# Supplementary Note: Residue Preferences at a Binding Site on HisF

An aspartate on a loop gives this site its character. It is an acidic spot with a lysine directly after it in the chain, and a binder must answer its charge. The target is HisF from Lacticaseibacillus casei, the cyclase subunit of imidazole glycerol phosphate synthase, an enzyme of histidine biosynthesis. The binder is a 66-residue minibinder. All structures and binding outcomes here are computed, not measured, and any of them may be mistaken.

Target sequence: MLTKRIIPCLDVDHGRVKKGINFVQLKDVGDPVAIAKAYQEQGADELVFLDITATNEARGTLVQTVEAVANQVFMPLTVGGGIQSVADMHALLRAGADKVSLNSAAVADPSLLTAGAEKFGRQAIVAAIDTRWQADQNRYQVTVNGGRTSVDLDAITWAKQAVAAGAGELLVTSMDADGTESGFDLRLHQQLTAAVQVPIIASGGAGSTTDFVQLFTQTTVSAGLAASIFHFGELTVPQVKTALKQAKVAVR

Starting binder sequence: MTLEEFFRSLTKEQKEKVKELFGFYGLEVDEEGESLEEQVEKKIKELIKNGIKPKNFLERAKYRLK

A model of the two together, with the target as the first chain:
Amino acid sequence: MLTKRIIPCLDVDHGRVKKGINFVQLKDVGDPVAIAKAYQEQGADELVFLDITATNEARGTLVQTVEAVANQVFMPLTVGGGIQSVADMHALLRAGADKVSLNSAAVADPSLLTAGAEKFGRQAIVAAIDTRWQADQNRYQVTVNGGRTSVDLDAITWAKQAVAAGAGELLVTSMDADGTESGFDLRLHQQLTAAVQVPIIASGGAGSTTDFVQLFTQTTVSAGLAASIFHFGELTVPQVKTALKQAKVAVR
Amino acid sequence: MTLEEFFRSLTKEQKEKVKELFGFYGLEVDEEGESLEEQVEKKIKELIKNGIKPKNFLERAKYRLK
């Protein structure tokens, strides 16, 4: 009887939580420590931090932010964005992250997942997979660079390879569903849960409590992730959990 | 209270949730062996050796059960 997890995602830029508006602008949402504590008070099961700064100069700021948050909260913390080496993973785990999330670097070199899993344990290694439906190939295709770059790689095949390489968990974003608030990509997550045995965090498309209910009643994913709908109070973690309990979905 | 005292106070269902959480951190709880404090101490030393920041297992268990 495994409980399902509700996971807010915080996009972090130079030590501040940001939200994309109109696809090109970032709005400052606030101090990541204060926001993380508020999510803890709401009963969030975990947090994901994604570093969107995109420069090596900002890594020290991310490490400091992770350290500050980890000192104030008691739920698992996953950190991703721009991780390219075991040394990057080490710095974030030493700062207090519980898991590290790799995307484009792992796609380019799957042995990075293996090296991380051997040094830190599989439970600390998350493979982040961004997908887009490709109708002419009748498959979900891997994308990198925030969905801007397609890779000639079947997403289900890559998921299996990432797990075999050492990932203990997958964080899967449907770029087709992302930002729509029209529900999670249920077909994607159904295919993934049939193909791999590690926990899957579903991302992209959350807009209502009904979307989370459909996710957990129609797929076997372990968790649902959302960002902006939580940050601006359009939906709260307690509202999602109340709806899930009413639907007989096991949650904390 | 000690971690052992806290753990012993839990229902069977709550113990399974805490063991799952500790398993996430790489600790497979052995209820028949050493005290939970000793098992956690060994895991914390292992985490430090591997470059991972040690965790407050009692507080994380309490949060998980809220």
């Amino acid at each position: 009887m495994l409980t399902k997890r509700i996971i807010p995602c915080l996009d972090v830029d130079h030590g501040r939580v940001k939200k994309g508006i109109n696809f090109v602008q970032l709005k400052d949402v606030g101090d990541p420590v204060a926001i993380a504590k508020a999510y803890q008070e709401q009963g969030a099961d975990e947090l994901v931090f994604l570093d969107i700064t995109a420069t090596n100069e900002a890594r020290g700021t991310l490490v400091q932010t992770v350290e500050a948050v980890a000192n104030q909260v008691f739920m698992p913390l996953t950190v991703g964005g721009g991780i390219q080496s075991v040394a990057d993973m080490h710095a974030l785990l030493r700062a207090g992250a519980d898991k590290v999330s790799l995307n484009s670097a792992a796609v380019a070199d799957p042995s990075l997942l293996t090296a991380g899993a051997e040094k830190f344990g599989r439970q600390a290694i998350v493979a982040a997979i961004d997908t887009r439906w490709q109708a002419d190939q009748n498959r979900y295709q891997v994308t990198v660079n925030g969905g801007r770059t397609s890779v000639d790689l079947d997403a289900i095949t890559w998921a299996k390879q990432a797990v075999a390489a050492g990932a203990g968990e997958l964080l899967v974003t449907s770029m087709d569903a992302d930002g729509t608030e029209s529900g999670f990509d249920l077909r994607l997550h159904q295919q993934l849960t049939a193909a791999v045995q590690v926990p899957i965090i579903a991302s992209g498309g959350a807009g209502s409590t009904t979307d989370f209910v459909q996710l957990f009643t129609q797929t076997t994913v372990s968790a649902g992730l959302a960002a902006s709908i939580f940050h601006f109070g359009e939906l709260t973690v307690p509202q999602v959990k109340t709806a899930l309990k009413q639907a007989k979905v096991a949650v904390r | 209270m000690t971690l052992e005292e806290f753990f012993r106070s839990l229902t069977k269902e709550q113990k399974e949730k805490v063991k799952e959480l500790f398993g996430f951190y790489g600790l497979e709880v052995d209820e028949e062996g050493e005290s939970l404090e000793e098992q956690v101490e060994k895991k914390i030393k292992e985490l430090i050796k591997n470059g991972i920041k040690p965790k407050n297992f009692l507080e994380r268990a309490k949060y998980r059960l809220k």

The aspartate is target D98. In the starting model, binder K55 and R60 both form salt bridges with it, while binder F24 and Y25 pack against it. Binder Y63 reaches target Q40, A44, F74, M75 and R252, and binder K53 hydrogen-bonds to target N71. Each candidate below is compared with the working design of its moment, and its replacements are kept only if the predicted binding improves.

## Helix 2 and the start of the C-terminal tail

Binding with K17→L, F24→Y and K66→R improves by a large margin, according to the prediction. On helix 2, K17 has no lasting target contact, whereas L17 packs on T3. F24 leaves P76, D98 and K99, and Y24 packs on R5 instead. In the tail, residue 66 only grazes the target before and after. Binder R64 also gains a salt bridge with target D45. The three replacements cannot be ranked among themselves, but all enter the working design.

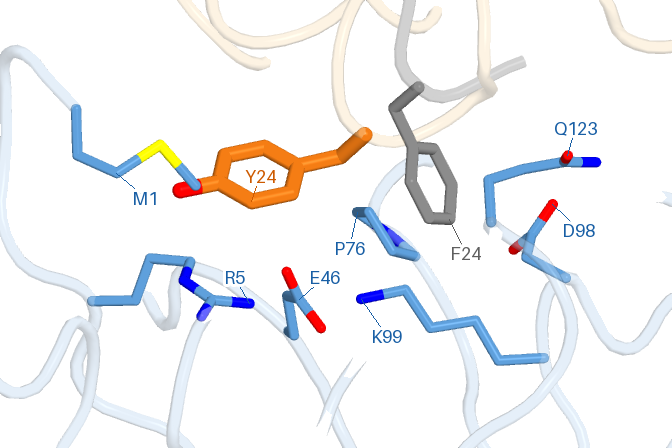
F24→Y on the binder, with the old side chain in gray, the new one in orange and target residues including R5, P76, D98 and K99 in blue. Dashes in these pictures mark polar contacts in a single prediction; the text counts only contacts that most of the models share.

R64→N, compared with the working design, is predicted to reduce affinity for the target greatly. On helix 4, R64 hydrogen-bonds to target T3, pairs with D45 and packs on R252, though its charge matches that of R252. N64 yields no reliable placement. Asparagine has no charge to offer D45, which may be part of the cost. R64 stays.

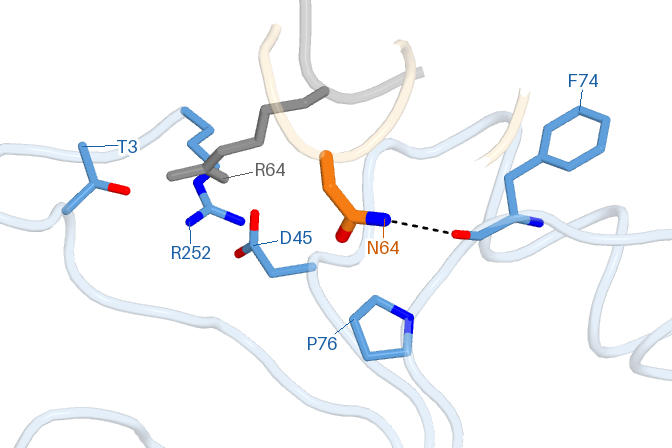
R64→N on the binder, near target T3, D45 and R252.

E20→Q, L21→I and Y25→F together render the binder less potent at binding the target, by prediction. All three sit on helix 2. Q20 keeps the hydrogen bonds to T3 and the packing on L2 but no longer packs on T3. I21 still rests on P76, and F25 still packs on P76 and D98. Contacts this similar do not explain the loss. The working design is unchanged.

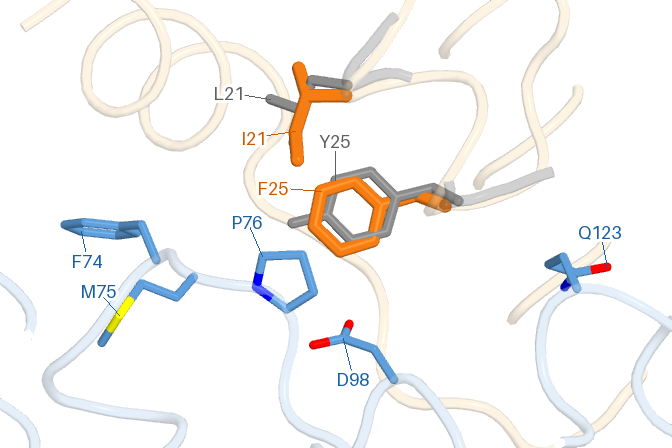
L21→I and Y25→F on the binder, near target P76 and D98.

## Helix 3 and position 64

The L47→D variant of the binder gains affinity in the prediction. Residue 47, on helix 3, has no lasting target contact as leucine or as aspartate. Elsewhere E16 now packs on L2, E20 on M1 and K55 on D98, while R64 loses its salt bridge with D45. The effect is therefore indirect, and the contacts do not show its cause. D47 joins the working design.

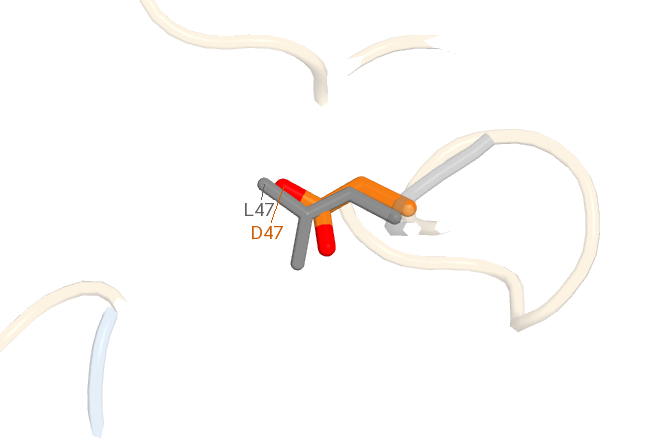
L47→D on helix 3 of the binder, with no target residue close enough to be drawn.

The interaction between the target and the R64→N variant, now tested with D47 present, suffers in the prediction. R64 packs on R252 despite the like charge, and N64 hydrogen-bonds to R252 instead. E20 gains a salt bridge with R252, but E20 loses M1, Y24 loses its hydrogen bond to R5, and Y63 loses its own to R252. These scattered losses may outweigh the local gain. R64 remains.

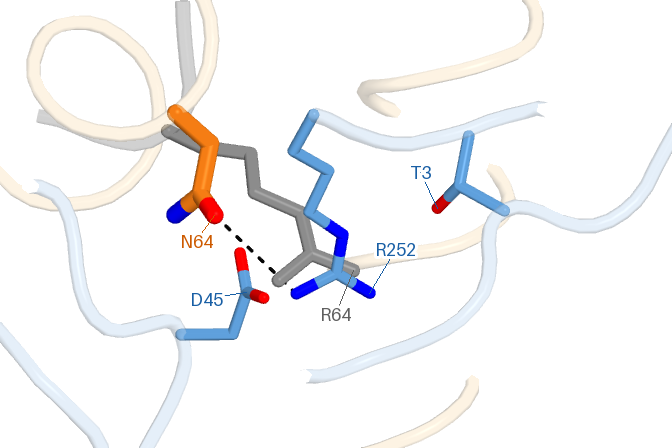
R64→N on the binder in the D47 background, near target T3, D45 and R252.

## The G26 loop and the face of helix 4

It is the G26→Y variant whose binding to the target is assessed here, and that binding is predicted to be far weaker than that of the working design. G26 lies in the loop after helix 2 and only grazes target Q123. With Y26 the model no longer settles on a dependable pose. A large ring where there was no side chain probably fits poorly. G26 is retained.

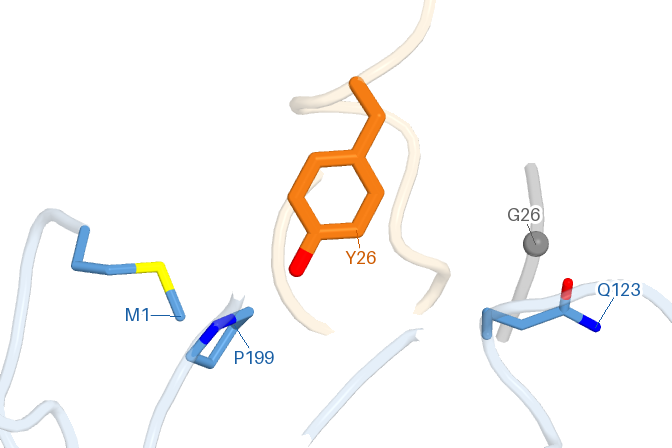
G26→Y on the binder, laid onto the earlier design's pose, near target M1, Q123 and P199.

Binding with G26→D, R60→D and Y63→E worsens severely, as predicted. On helix 4, R60 packs on F74 and pairs with D98, while Y63 hydrogen-bonds to the backbone of Q40 and A44 and packs on Q40, F74, M75 and R252. No trustworthy arrangement replaces these contacts. D60 would set a negative charge against D98, a plausible contributor, although the three changes are not separated. None is adopted.

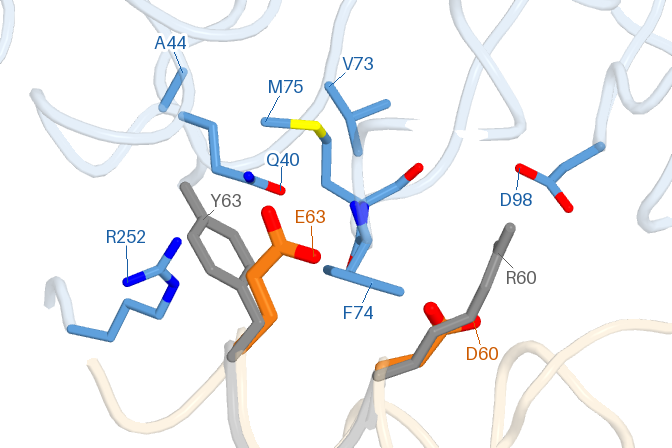
R60→D and Y63→E on the binder, laid onto the earlier design's pose, near target Q40, F74, M75, D98 and R252.

## Helix 2, the K53 loop and helix 4 together

L17→K, K53→N and R64→L, compared with the working design, are predicted to reduce affinity for the target. K17 gives up the packing of L17 on T3. N53 keeps the backbone pairing with L93 and gains a hydrogen bond to the backbone of R94, but loses the one K53 makes to N71. L64 still packs on R252. Asparagine's shorter side chain may explain the lost N71 contact, but no single replacement can be blamed. All three are dropped.

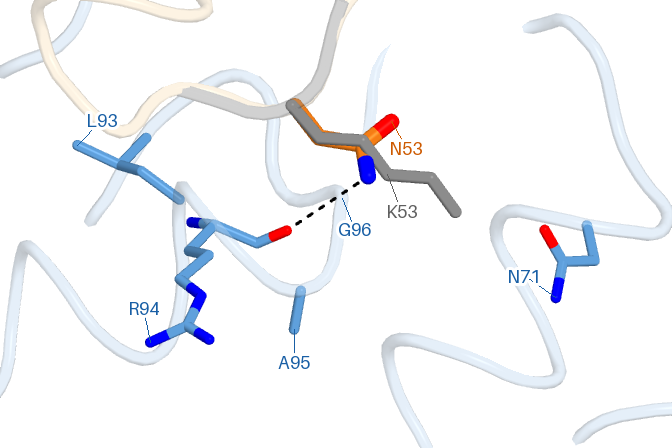
K53→N on the binder, near target N71, L93, R94 and G96.

L21→R renders the binder much less potent at binding the target, by prediction. On helix 2, R21 packs on P76 just as L21 does. Meanwhile E16 loses L2, and E20 loses both M1 and its hydrogen bond to the backbone of L2. An added positive charge may sit badly in a region that already holds target R5 and R252. L21 stays for now.

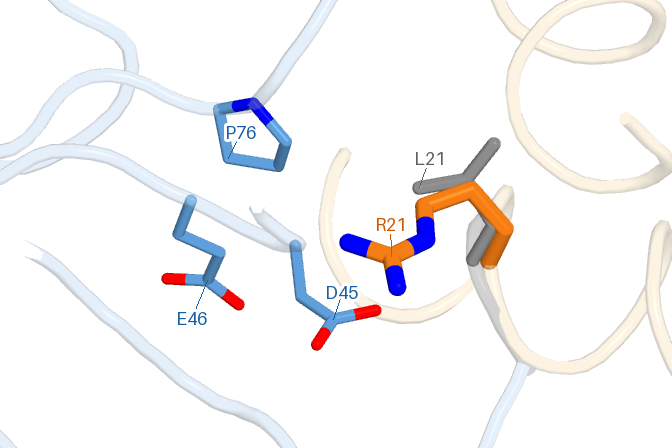
L21→R on the binder, near target D45, E46 and P76.

The E16→W, R60→E and Y63→S variant of the binder loses much affinity in the prediction. E16 packs on L2, R60 pairs with D98, and Y63 holds the Q40 to M75 region. The model finds no convincing pose with the new residues. E60 would again oppose D98 with like charge, and S63 is far smaller than tyrosine, but the blame cannot be divided. The working design stands.

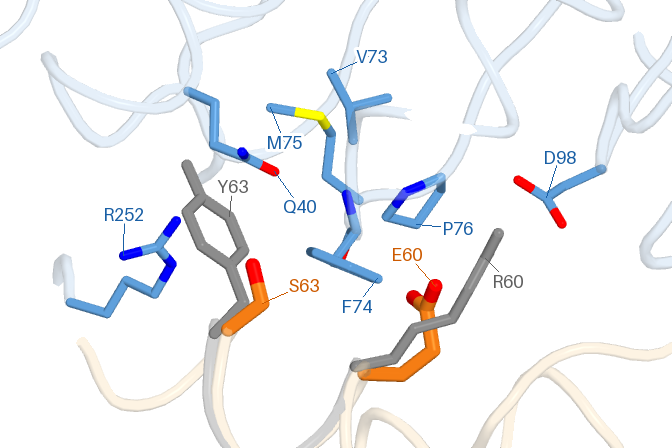
R60→E and Y63→S on the binder, laid onto the earlier design's pose, near target Q40, F74, M75 and D98.

The interaction between the target and the L21→Q, K53→R and R64→T variant benefits in the prediction. Q21 leaves P76 to pack on and hydrogen-bond to R252. R53 keeps the links of K53 to N71 and L93, adds a hydrogen bond to the backbone of A95, and packs on A70, R94 and G96. T64 packs on R252 without a charge of its own, and E20 gains a salt bridge with R252. Less crowding of positive charge at R252 may help. All three replacements are carried forward together.

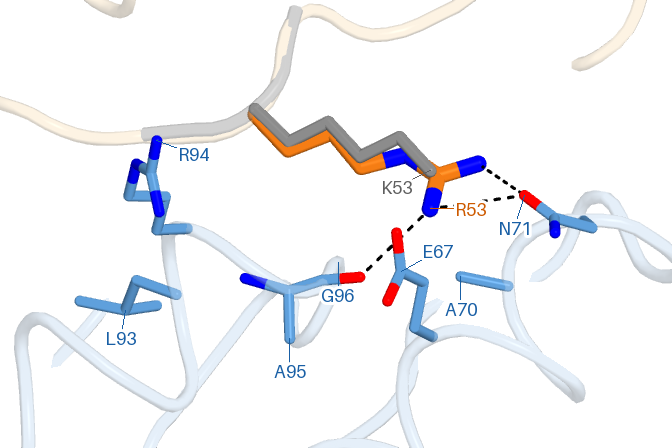
K53→R on the binder, near target A70, N71, L93, R94, A95 and G96.

It is the L17→W, N50→Y and R53→Q variant whose binding to the target is assessed here, and that binding is predicted to be far weaker than that of the working design. L17 now packs on M1, N50 on helix 3 lightly brushes K119 and F120, and R53 holds its broad set of loop contacts. The new side chains give no pose worth trusting. Q53 lacks arginine's charge and W17 and Y50 are bulky, but the causes remain mixed. None is kept.

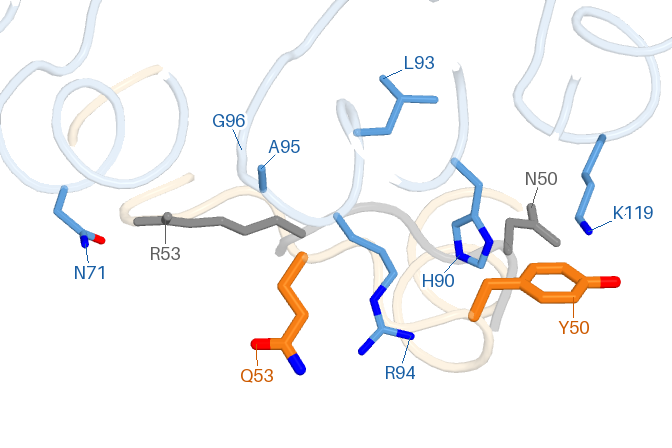
N50→Y and R53→Q on the binder, near target N71, L93, R94, A95 and K119.

## Position 63 on helix 4

Binding with Y63→T worsens greatly, as predicted. Y63 hydrogen-bonds to the backbone of Q40 and A44 and packs on Q40, F74 and M75, whereas T63 packs on Q40 alone. K55 gains hydrogen bonds to the backbone of G96 and A97, and Y25 gains one to D98, yet Q21 loses R252. Threonine is probably too small to replace the ring. Y63 stays.

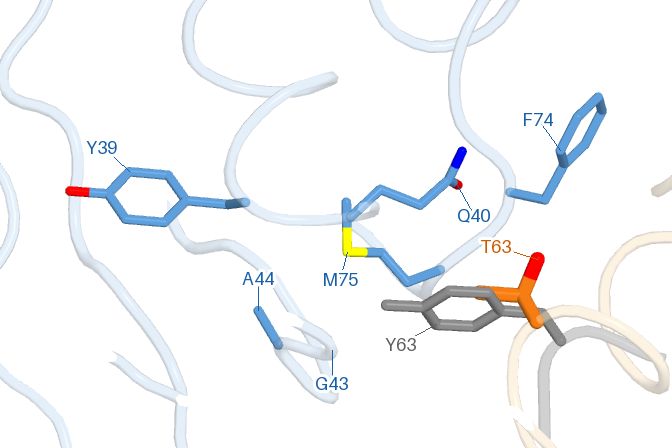
Y63→T on the binder, near target Q40, A44, F74 and M75.

Y63→M, compared with the working design, is predicted to reduce affinity for the target. M63 still packs on Q40 and F74, but the contact with M75 and both hydrogen bonds to the target backbone vanish. R60 gains a hydrogen bond to the backbone of F74. Methionine can fill space but lacks tyrosine's hydroxyl, a likely reason for the loss. Tyrosine is kept again.

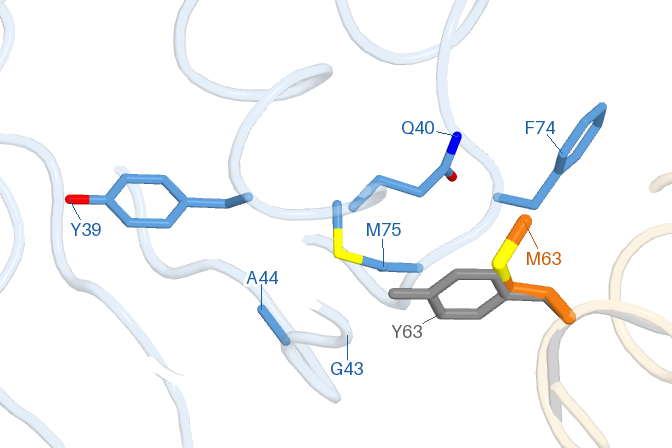
Y63→M on the binder, near target Q40, A44, F74 and M75.

## The charged loop and helix 3

E20→V, R53→E and K55→H together render the binder much less potent at binding the target, by prediction. E20 bonds to T3 and pairs with R252, R53 spans the loop from N71 to G96, and K55 pairs with D98. The model offers no firm pose for the new trio. The replacements remove or reverse charge at three contact points, which plausibly hurts, though their shares are unknown. All are discarded.

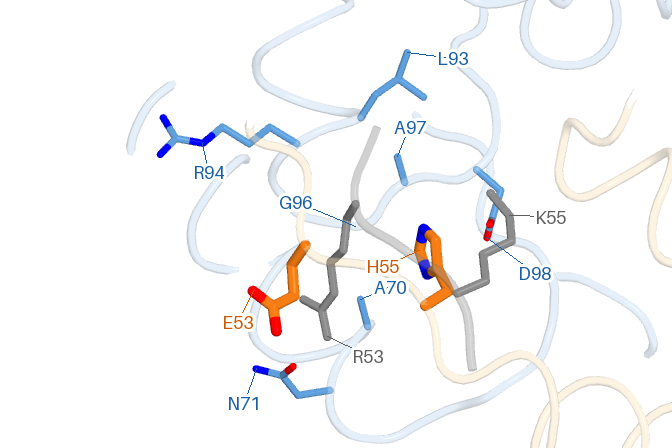
R53→E and K55→H on the binder, near target N71, L93, R94, G96 and D98.

The N50→L variant of the binder loses affinity in the prediction. N50 scarcely meets K119 and F120, while residue 50 of the variant makes a backbone hydrogen bond to H90. The whole pose shifts: Q21 turns to E46 and P76, F22 packs on P76, and E20 gives up its hydrogen bonds to T3 and its salt bridge with R252. The loss of E20's polar contacts may account for the result. N50 remains.

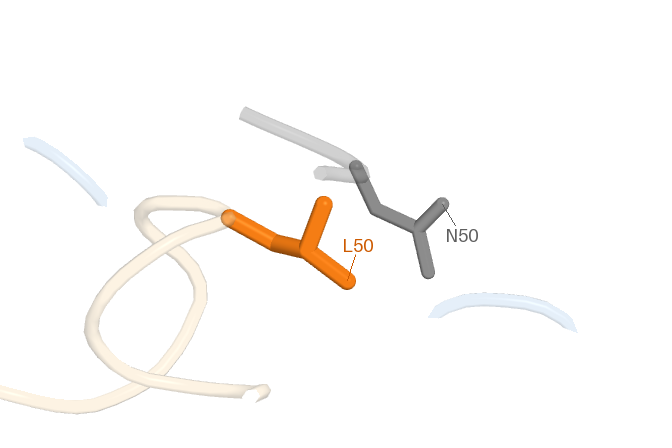
N50→L on helix 3, with the old binder laid onto the new pose and no target residue close enough to be drawn.

## Helix 4, helix 2 and the tail revisited

The interaction between the target and the T64→R variant suffers heavily in the prediction. R64 regains a hydrogen bond to T3 and still packs on R252, and Y63 bonds to R252 again. But E20 loses its salt bridge with R252, and Q21 loses all contact with it. Like charges at 64 and R252 probably disfavor this arrangement. T64 is kept.

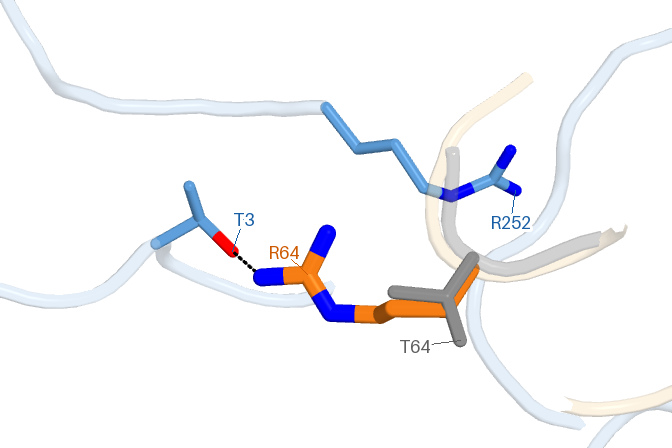
T64→R on the binder, near target T3 and R252.

It is the Y24→M, R60→Q and R66→K variant whose binding to the target is assessed here, and that binding is predicted to be far weaker than that of the working design. M24 keeps R5 but loses P199. Q60 still packs on F74 but no longer pairs with D98. K66 grazes Q40, whereas R66 pairs with D45 and holds G43. Losing two salt bridges is a reasonable explanation, without saying which matters more. None is adopted.

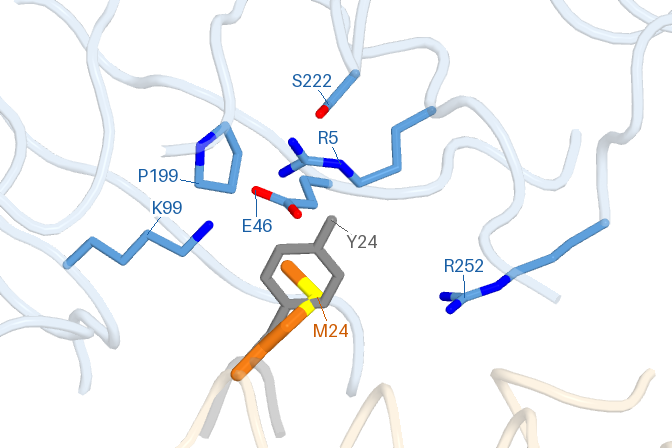
Y24→M on the binder, near target R5, K99, P199 and R252.

The best design overall is thus the one that carries L17, Q21, Y24, D47, R53, T64 and R66, and it is predicted to bind far better than the start.

Final binder sequence: MTLEEFFRSLTKEQKELVKEQFGYYGLEVDEEGESLEEQVEKKIKEDIKNGIRPKNFLERAKYTLR

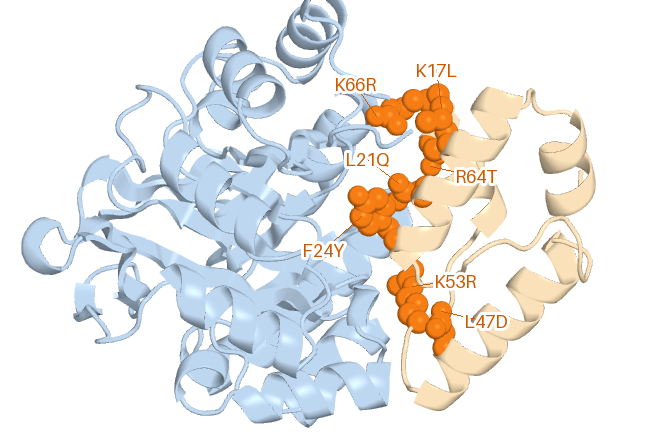
The whole final complex, with the target in pale blue, the binder in pale orange and the side chains that differ from the start as orange spheres.

## What this target wants from a binder

The predictions most clearly favor tyrosine at binder position 63, where an aromatic ring packs on Q40, F74 and M75 and a hydroxyl is available for polar contact. Threonine and methionine each lose when tried alone.

Around D98 they favor positive charge, from R60 and K55. Every change at these positions loses, but always in company, so the support is suggestive. A long basic residue also seems to suit position 53, facing N71 to G96: arginine arrives in a favorable group, while asparagine, glutamine and glutamate all appear in losing ones.

R252 appears to prefer acidic or neutral polar partners, here E20 and Q21, with a small neutral T64 beside them. Arginine loses at 21 in the earlier background and at 64 in the later one. Removing charge is not enough by itself, however, since N64 loses twice while residue 21 is still leucine.

Glycine is favored at 26, where tyrosine alone is costly, and asparagine at 50, where leucine alone is unfavorable. D47 helps without touching the target. L17, Y24 and R66 are supported only within groups. The designs to avoid, on this evidence, put acid against D98, extra positive charge near R252, or a small side chain in place of Y63.